Substitutions in a nanobody directed at Cdkl2

The target is Cdkl2 from Acrasis kona, possibly a single domain of the protein.

Target sequence: MKRIFTVIDLRVNHDKEIPLRADVRLENHRWEATSSRNDILSVSLKPGMQPGVKYPNHNATFVCRGLRAGQATVTFVYRLPNDTVELQKRRVIFNVLNK

Starting nanobody binder, numbered sequentially along the chain: QVQLVESGGGLVQPGGSLRLSCAASGSTSNGILMGWYRQAPGKQRELVAHITRSGGTYYADSVKGRFTISRDNAKNTVYLQMNSLKPEDTAVYYCNEYRLRPESDGDYVLNKDPSWGQGTQVTVSS

This is the structural model for those sequences.
Amino acid sequence: MKRIFTVIDLRVNHDKEIPLRADVRLENHRWEATSSRNDILSVSLKPGMQPGVKYPNHNATFVCRGLRAGQATVTFVYRLPNDTVELQKRRVIFNVLNK
Amino acid sequence: QVQLVESGGGLVQPGGSLRLSCAASGSTSNGILMGWYRQAPGKQRELVAHITRSGGTYYADSVKGRFTISRDNAKNTVYLQMNSLKPEDTAVYYCNEYRLRPESDGDYVLNKDPSWGQGTQVTVSS
Repeated sequence: MKRIFTVIDLRVNHDKEIPLRADVRLENHRWEATSSRNDILSVSLKPGMQPGVKYPNHNATFVCRGLRAGQATVTFVYRLPNDTVELQKRRVIFNVLNK
Repeated sequence: QVQLVESGGGLVQPGGSLRLSCAASGSTSNGILMGWYRQAPGKQRELVAHITRSGGTYYADSVKGRFTISRDNAKNTVYLQMNSLKPEDTAVYYCNEYRLRPESDGDYVLNKDPSWGQGTQVTVSS
């Protein structure tokens, strides 16, 4: 099956922010992100984006930083913390470029 | 689509217990996320508890420690065990189910609109 993915070109040592919206119908679910190649592209949750109270609905912004030329896929999932069921899934392909 | 049938409601004294059941059927039912909501007269419907297909749970603060949501995947049924019932728990209790919808590129999201049951009345009074 052929699919069209979101593809982003990103220079080494540059950042791209990926904002993701909470689903107001789902209490305590949170976005989580992983990179297929942490040596090529790192992903982290932007500080200060979530309140410090009980598990409310949480918008999230992830910062993706190009580390080394190559290709990496970042997978975002929306789920209860530590649950295996993923209620939303989104993927972004990064082409990390020298220069 | 999905059909949801709630049962187990009734009249109970304060401090009593009830167990609600919600049986899901239909070709598209997979129980990925099921929940109990309640609506008291003059109030908006509010979430009571969720459970995912793998057993992940969430409870509203007002029911934590008193209510337990559980499921039997073989029967495609969810339960709400309600203990230490208070008059404030009086409401129509509704079951719902969300399903995953695939998007292009292999991504997915929950359905925009869940399927709802018709509700079961719980009345807590002396």

All structures and effects described here come from computation and not from experiment.

The first step changes binder leucine 110 to phenylalanine. Leu110, in CDR3, packs against target Leu26 and Leu87 and forms a backbone hydrogen bond with Leu87. Under this substitution, predicted affinity for the target goes down, and the starting design remains the incumbent. The variant cannot be placed reliably on the target; the ring may be too bulky for this hydrophobic site.

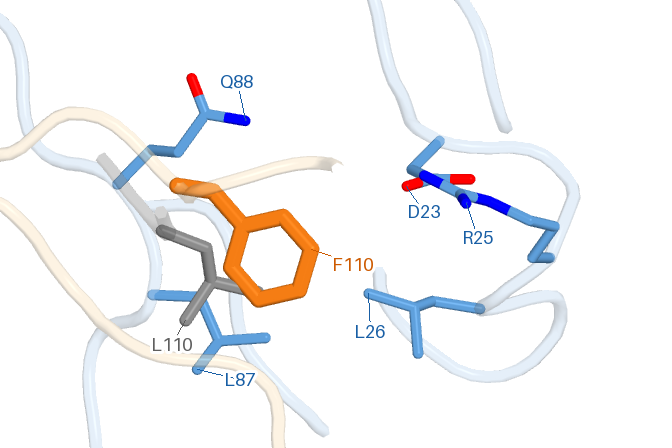
Leucine 110 to phenylalanine near target Leu26 and Leu87, with the old side chain gray, the new one orange and target residues blue. Here and below, any dashes link polar atoms that lie close in one sampled model; some don't hold up in repeat predictions, and the text doesn't count them.

Next, binder serine 104 is changed to aspartate. This CDR3 serine only grazes target Arg3. In predicted binding, the variant shows essentially no change from the incumbent and is not kept. Asp104 makes no persistent target contact, so a negative charge near an arginine does not by itself secure a salt bridge.

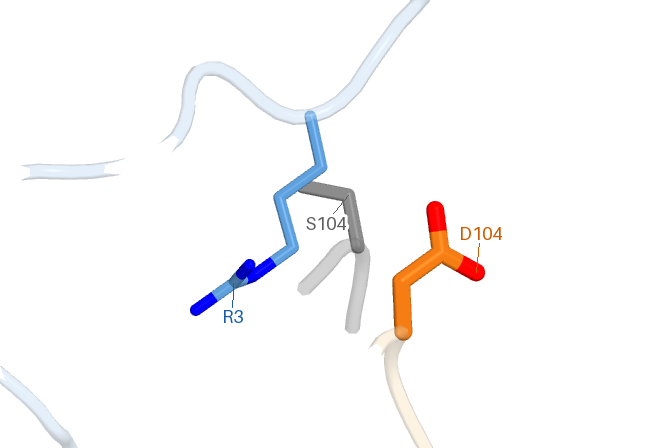
Serine 104 to aspartate, with target Arg3.

The following step takes binder tyrosine 98 to tryptophan, at a CDR3 position that rests against target Arg25. With tryptophan swapped in, the nanobody is expected to bind much like the incumbent, and tyrosine stays. Trp98 also lies against Arg25, suggesting that either ring provides an adequate surface for the arginine.

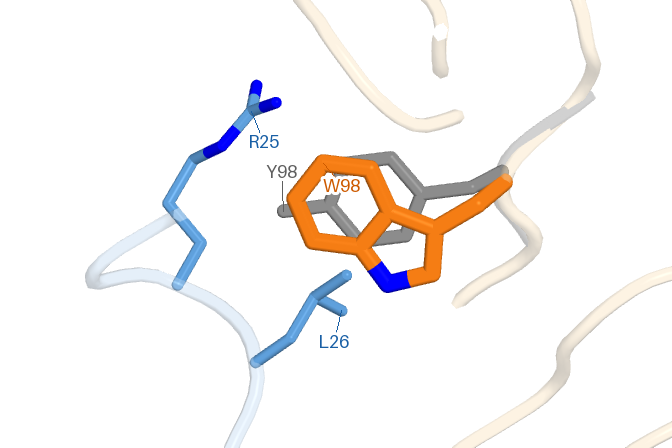
Tyrosine 98 to tryptophan, with target Arg25 and Leu26.

In CDR1, binder isoleucine 32 is changed to proline. Ile32 packs against Val85 in a target loop. The effect is to boost predicted binding, and this variant becomes the incumbent. Pro32 contacts target Leu87 instead, and the backbone of binder Gly56 gains a hydrogen bond to target Asp83. Proline restricts backbone motion and may settle the neighboring loops into a better fit.

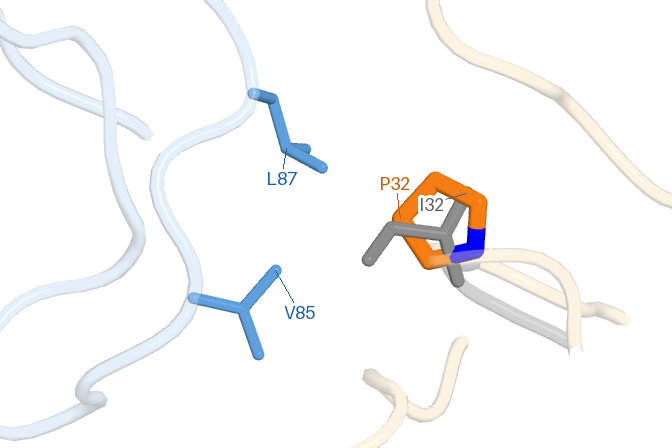
Isoleucine 32 to proline, with target Val85 and Leu87.

A further step changes binder leucine 110 to tyrosine, replacing the side chain that lies against target Leu26 and Leu87. Compared with the incumbent, the variant is predicted to bind worse, and it is set aside. Tyr110 keeps the leucine's contacts, reaches target Tyr78 and hydrogen-bonds to target Asp23, while binder Leu33 gains contact with target His29. However, binder Tyr98 shifts from target Arg25 to Leu26, and binder Asn111 and Asp107 lose hydrogen bonds to target Arg25 and the Arg91 backbone, respectively. As may be true of phenylalanine, the ring seems to fit only by disturbing its surroundings.

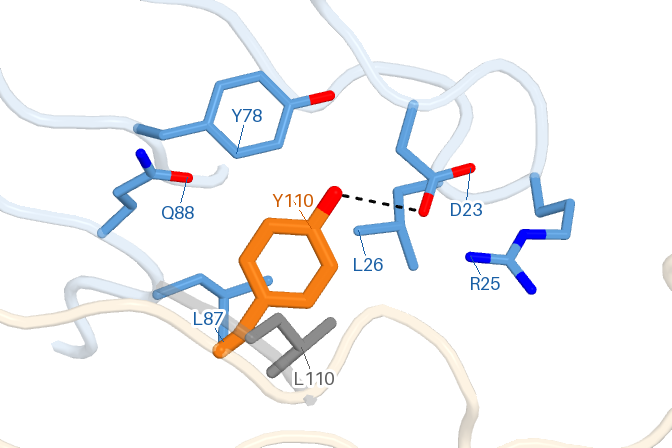
Leucine 110 to tyrosine, with target Asp23, Arg25, Leu26, Tyr78 and Leu87.

In CDR2, binder serine 54 is changed to leucine. In the incumbent, Ser54 hydrogen-bonds to target Asp83 and Thr84. Under this substitution, predicted affinity falls sharply, and serine is retained. No dependable binding arrangement emerges. Leucine has no hydroxyl and brings nonpolar bulk to a polar loop, either of which could account for the loss.

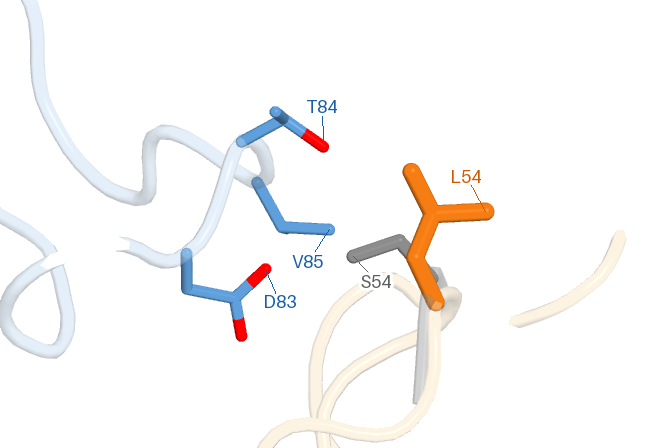
Serine 54 to leucine, with target Asp83, Thr84 and Val85.

The next substitution is binder tyrosine 98 to glutamate, replacing the ring that lies against target Arg25. For predicted binding, this is a large regression from the incumbent, and it is dropped. Glu98 forms a salt bridge with Arg25, but the backbone hydrogen bonds from binder Asn111 and Lys112 to that arginine disappear, as does the bond between binder Gly56 and target Asp83. An aromatic ring probably holds Arg25 where the CDR3 backbone can reach it, whereas the carboxylate may draw it away.

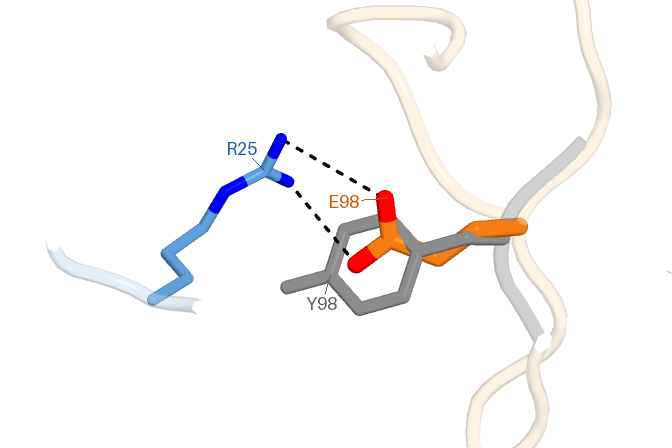
Tyrosine 98 to glutamate, with target Arg25.

In CDR3, binder tyrosine 108 is changed to serine. Tyr108 lies along target Glu86, Leu87, Gln88 and Lys89, hydrogen-bonds to Glu86 and pairs its backbone with that of Lys89. With serine in its place, the nanobody is predicted to be a weaker binder, so the incumbent stands. Only the backbone bond to Lys89 survives, which suggests that the ring's coverage of the strand, its bond to Glu86, or both contribute.

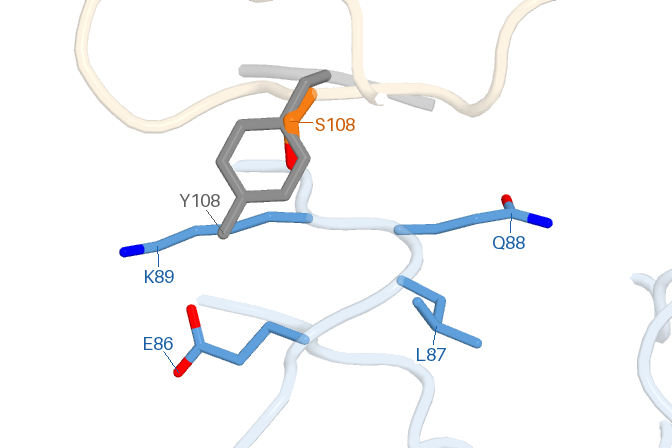
Tyrosine 108 to serine, with target Glu86, Leu87, Gln88 and Lys89.

Binder glycine 56 to serine is tested next. This CDR2 glycine hydrogen-bonds to target Asp83 through its backbone. The substitution leaves predicted binding about as it was and is not carried forward. Ser56 touches and hydrogen-bonds to Asp83, apparently exchanging one interaction for another of similar value.

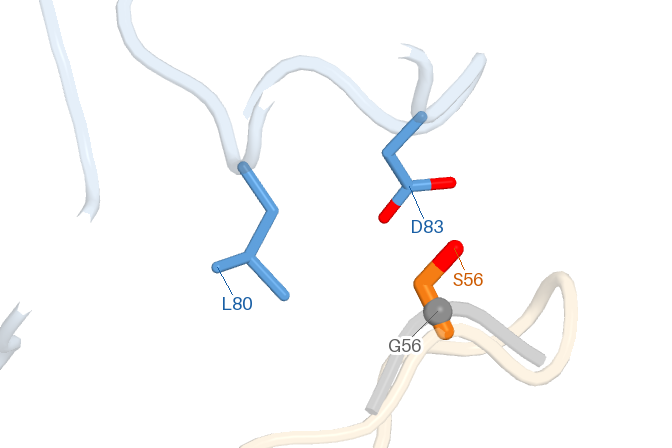
Glycine 56 to serine, with target Leu80 and Asp83.

Another step changes binder lysine 112 to glutamate, at a CDR3 position whose backbone hydrogen-bonds to target Arg25. Against the incumbent, its computed binding is judged roughly equivalent, and lysine stays. Glu112 makes the same bond. Because the contact runs through the main chain, reversing the side-chain charge seems to matter little.

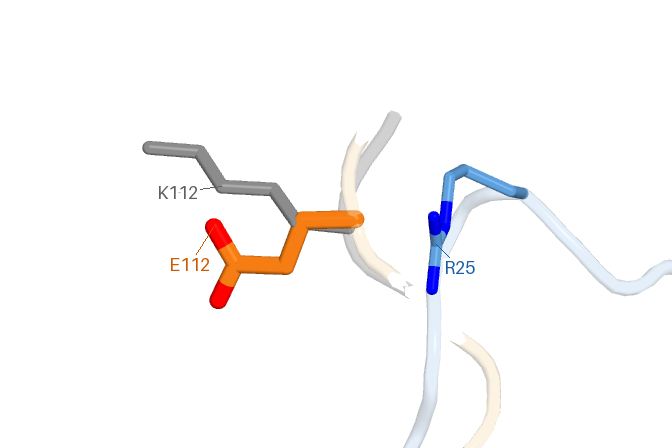
Lysine 112 to glutamate, with target Arg25.

In CDR2, binder tyrosine 58 is changed to aspartate. Tyr58 rests against target Glu27 and Asn28. Under this substitution, predicted affinity goes up, and the variant, which also carries Pro32, becomes the incumbent. Asp58 stays against Asn28 and now hydrogen-bonds to it, although the Glu27 contact is gone and binder His50 no longer touches target Leu26. A short hydrogen-bond acceptor appears to suit this polar loop better than a large ring.

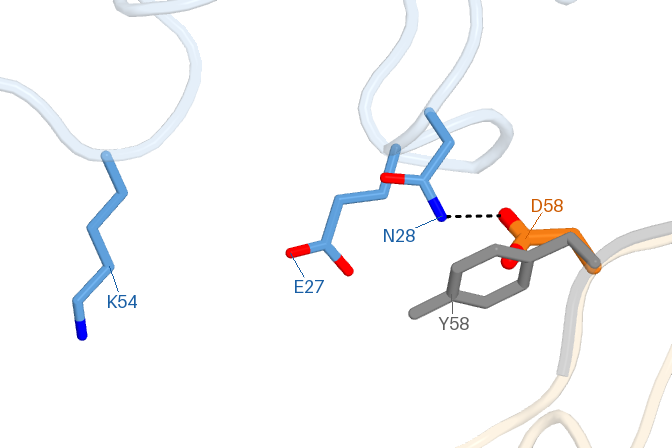
Tyrosine 58 to aspartate, with target Glu27, Asn28 and Lys54.

The next step takes binder leucine 100 to phenylalanine. Leu100, in CDR3, packs against target Leu87. The result is a predicted regression from the incumbent, and leucine is kept. Phe100 still contacts Leu87, and binder Asp58 gains a bond to the target Asn28 backbone. However, binder Leu110 loses its backbone bond to Leu87, and the hydrogen bond from binder Tyr108 moves from the side chain of target Glu86 to its backbone. The larger residue probably pushes CDR3 out of its close pairing with the strand.

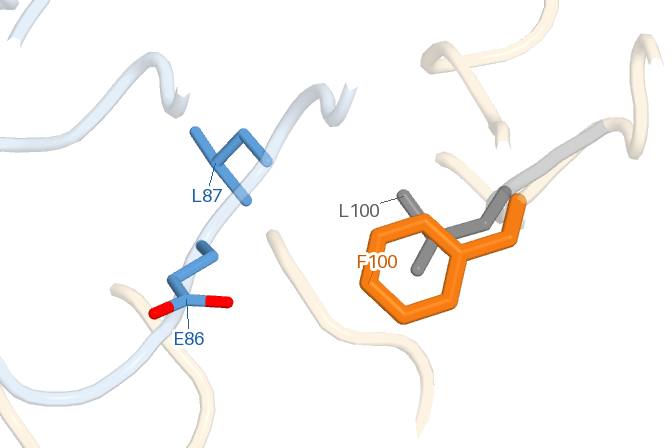
Leucine 100 to phenylalanine, with target Glu86 and Leu87.

Binder tyrosine 98 to phenylalanine removes the hydroxyl from the ring beside target Arg25. With this swap, the nanobody is expected to bind about as well as the incumbent, which is retained. Phe98 preserves the Arg25 contact. Together with the tryptophan and glutamate results, this suggests that the aromatic face matters and the hydroxyl is dispensable.

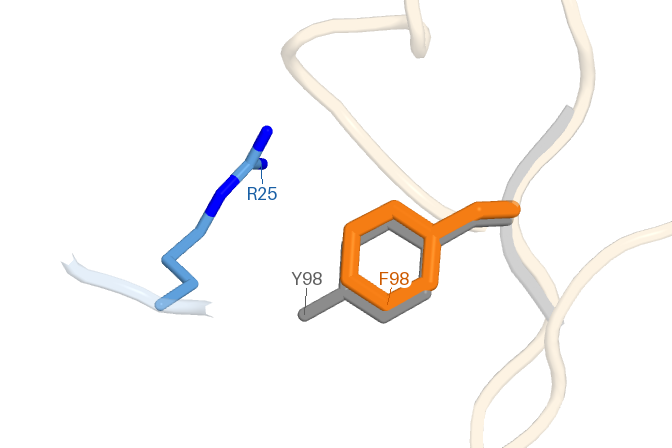
Tyrosine 98 to phenylalanine, with target Arg25.

In CDR3, binder glutamate 103 is changed to leucine. Glu103 forms a salt bridge with target Arg90 in the starting model, but in the incumbent it merely brushes target Met1 and Arg3. The substitution strengthens predicted binding and joins Pro32 and Asp58 in a new incumbent. Leu103 packs against target Arg3 and Arg90. Arginine has a hydrocarbon stem beneath its charged tip, and nonpolar contact there may be worth more than a poorly engaged carboxylate.

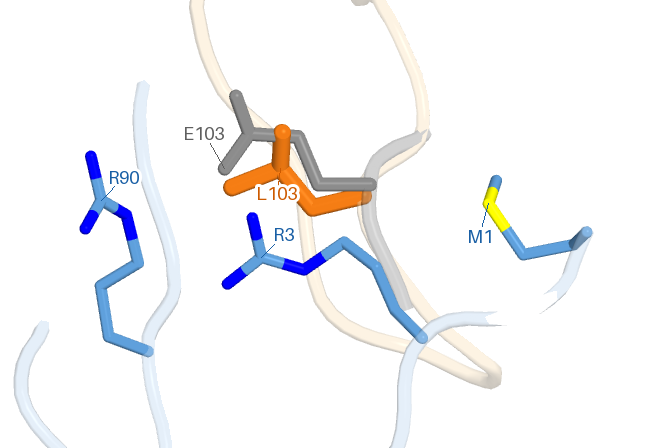
Glutamate 103 to leucine, with target Met1, Arg3 and Arg90.

A further substitution is binder tyrosine 108 to glutamine, replacing the ring that spans target Glu86 to Lys89 and hydrogen-bonds to Glu86. Set against the incumbent, the variant is predicted to bind far worse and is discarded. Gln108 keeps the backbone bond to Lys89 and bonds to the Glu86 backbone, but packs only against Gln88. As with serine, lost coverage of the strand is the likely cause, though the contacts do not explain why this drop is steeper.

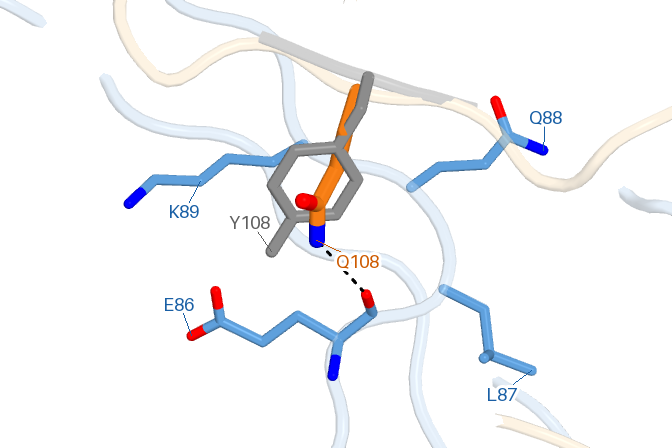
Tyrosine 108 to glutamine, with target Glu86, Leu87, Gln88 and Lys89.

In CDR2, binder threonine 52 is changed to tyrosine. Thr52 hydrogen-bonds to target Asp83 and sits against both Asp83 and Val85. Under this substitution, predicted affinity drops steeply, so threonine stays. Tyr52 contacts target His29, Leu80 and Val85 but no longer engages Asp83. Binder Pro32 regains a contact with target Leu87 that had lapsed, while binder Asp58 stops packing against target Asn28. The added hydrophobic contact apparently cannot replace a small hydroxyl group placed close to Asp83.

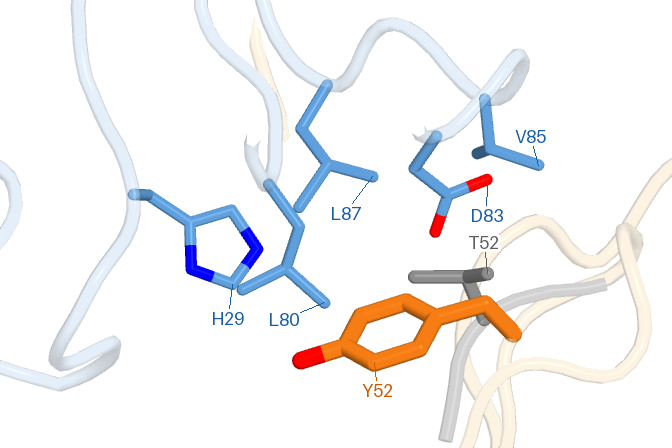
Threonine 52 to tyrosine, with target His29, Leu80, Asp83 and Val85.

Binder threonine 52 to phenylalanine alters the same contact with target Asp83 and Val85. In predicted binding, this is a large regression from the incumbent, and it is not adopted. The variant has no reliably modelled position on the target. Both aromatic substitutions add bulk and remove the threonine hydroxyl, so crowding and the lost hydrogen bond cannot be separated as causes.

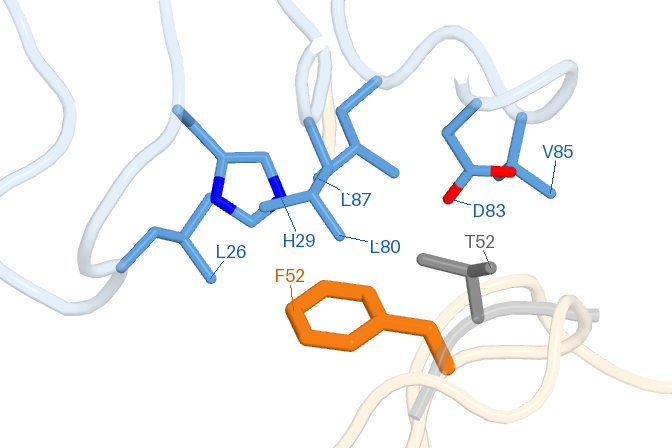
Threonine 52 to phenylalanine, with target His29, Leu80, Asp83 and Val85.

Binder leucine 103 is then changed to tyrosine. Leu103 lies against target Arg3 and Arg90. With tyrosine swapped in, the nanobody is predicted to bind more weakly, and the incumbent stands. Tyr103 keeps the Arg90 contact but loses Arg3, while binder Asp107 gains packing against target Arg91. The compact leucine probably fits against both arginines in a way the flat ring does not.

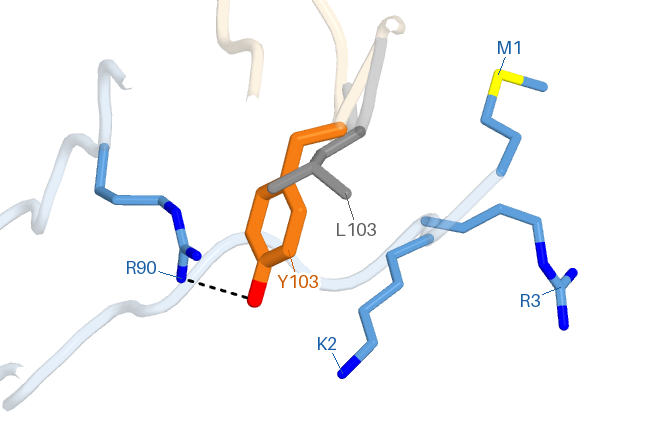
Leucine 103 to tyrosine, with target Arg3 and Arg90.

The best design overall combines isoleucine 32 to proline, tyrosine 58 to aspartate and glutamate 103 to leucine. It is predicted to bind far better than the starting nanobody, and its interface is modelled with confidence.

Final sequence: QVQLVESGGGLVQPGGSLRLSCAASGSTSNGPLMGWYRQAPGKQRELVAHITRSGGTDYADSVKGRFTISRDNAKNTVYLQMNSLKPEDTAVYYCNEYRLRPLSDGDYVLNKDPSWGQGTQVTVSS

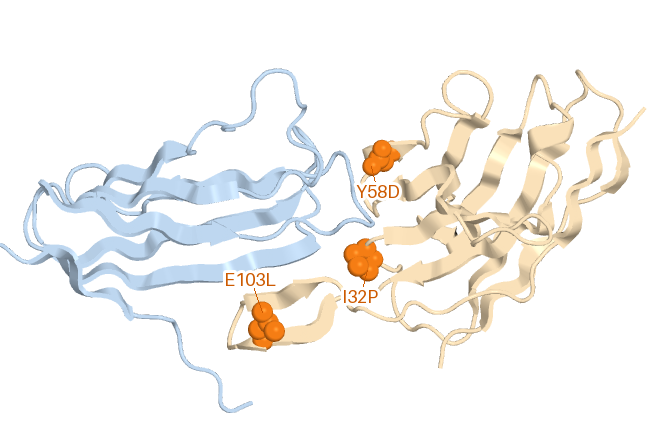
The whole final complex, with the target pale blue, the binder pale orange and side chains that differ from the start shown as orange spheres.

The predictions favor a binder whose CDR3 runs along target residues Glu86 to Arg91, with backbone pairing from binder Tyr108 and Leu110. They favor tyrosine at binder position 108 to cover the strand, leucines at 100 and 110 against target Leu87, and leucine at 103 against target Arg3 and Arg90. Binder Leu33, Val109 and Asp107 also meet this strand, the last through a salt bridge to target Arg91, but their roles are untested. Target Arg25 is best served by an aromatic ring at binder position 98 and backbone bonds from 111 and 112.

In CDR2, the predictions favor short polar side chains: Thr52 and Ser54 at target Asp83, and Asp58 at target Asn28. Proline at binder position 32 helps, perhaps through loop shape, since its direct contact does not persist. Binder positions 56, 104 and 112 tolerate the substitutions tried without benefit. The predictions disfavor aromatic rings at binder positions 52, 100, 103 and 110, leucine at 54, smaller polar residues at 108 and glutamate at 98. A new salt bridge or extra packing is not expected to help if it costs the existing hydrogen bonds.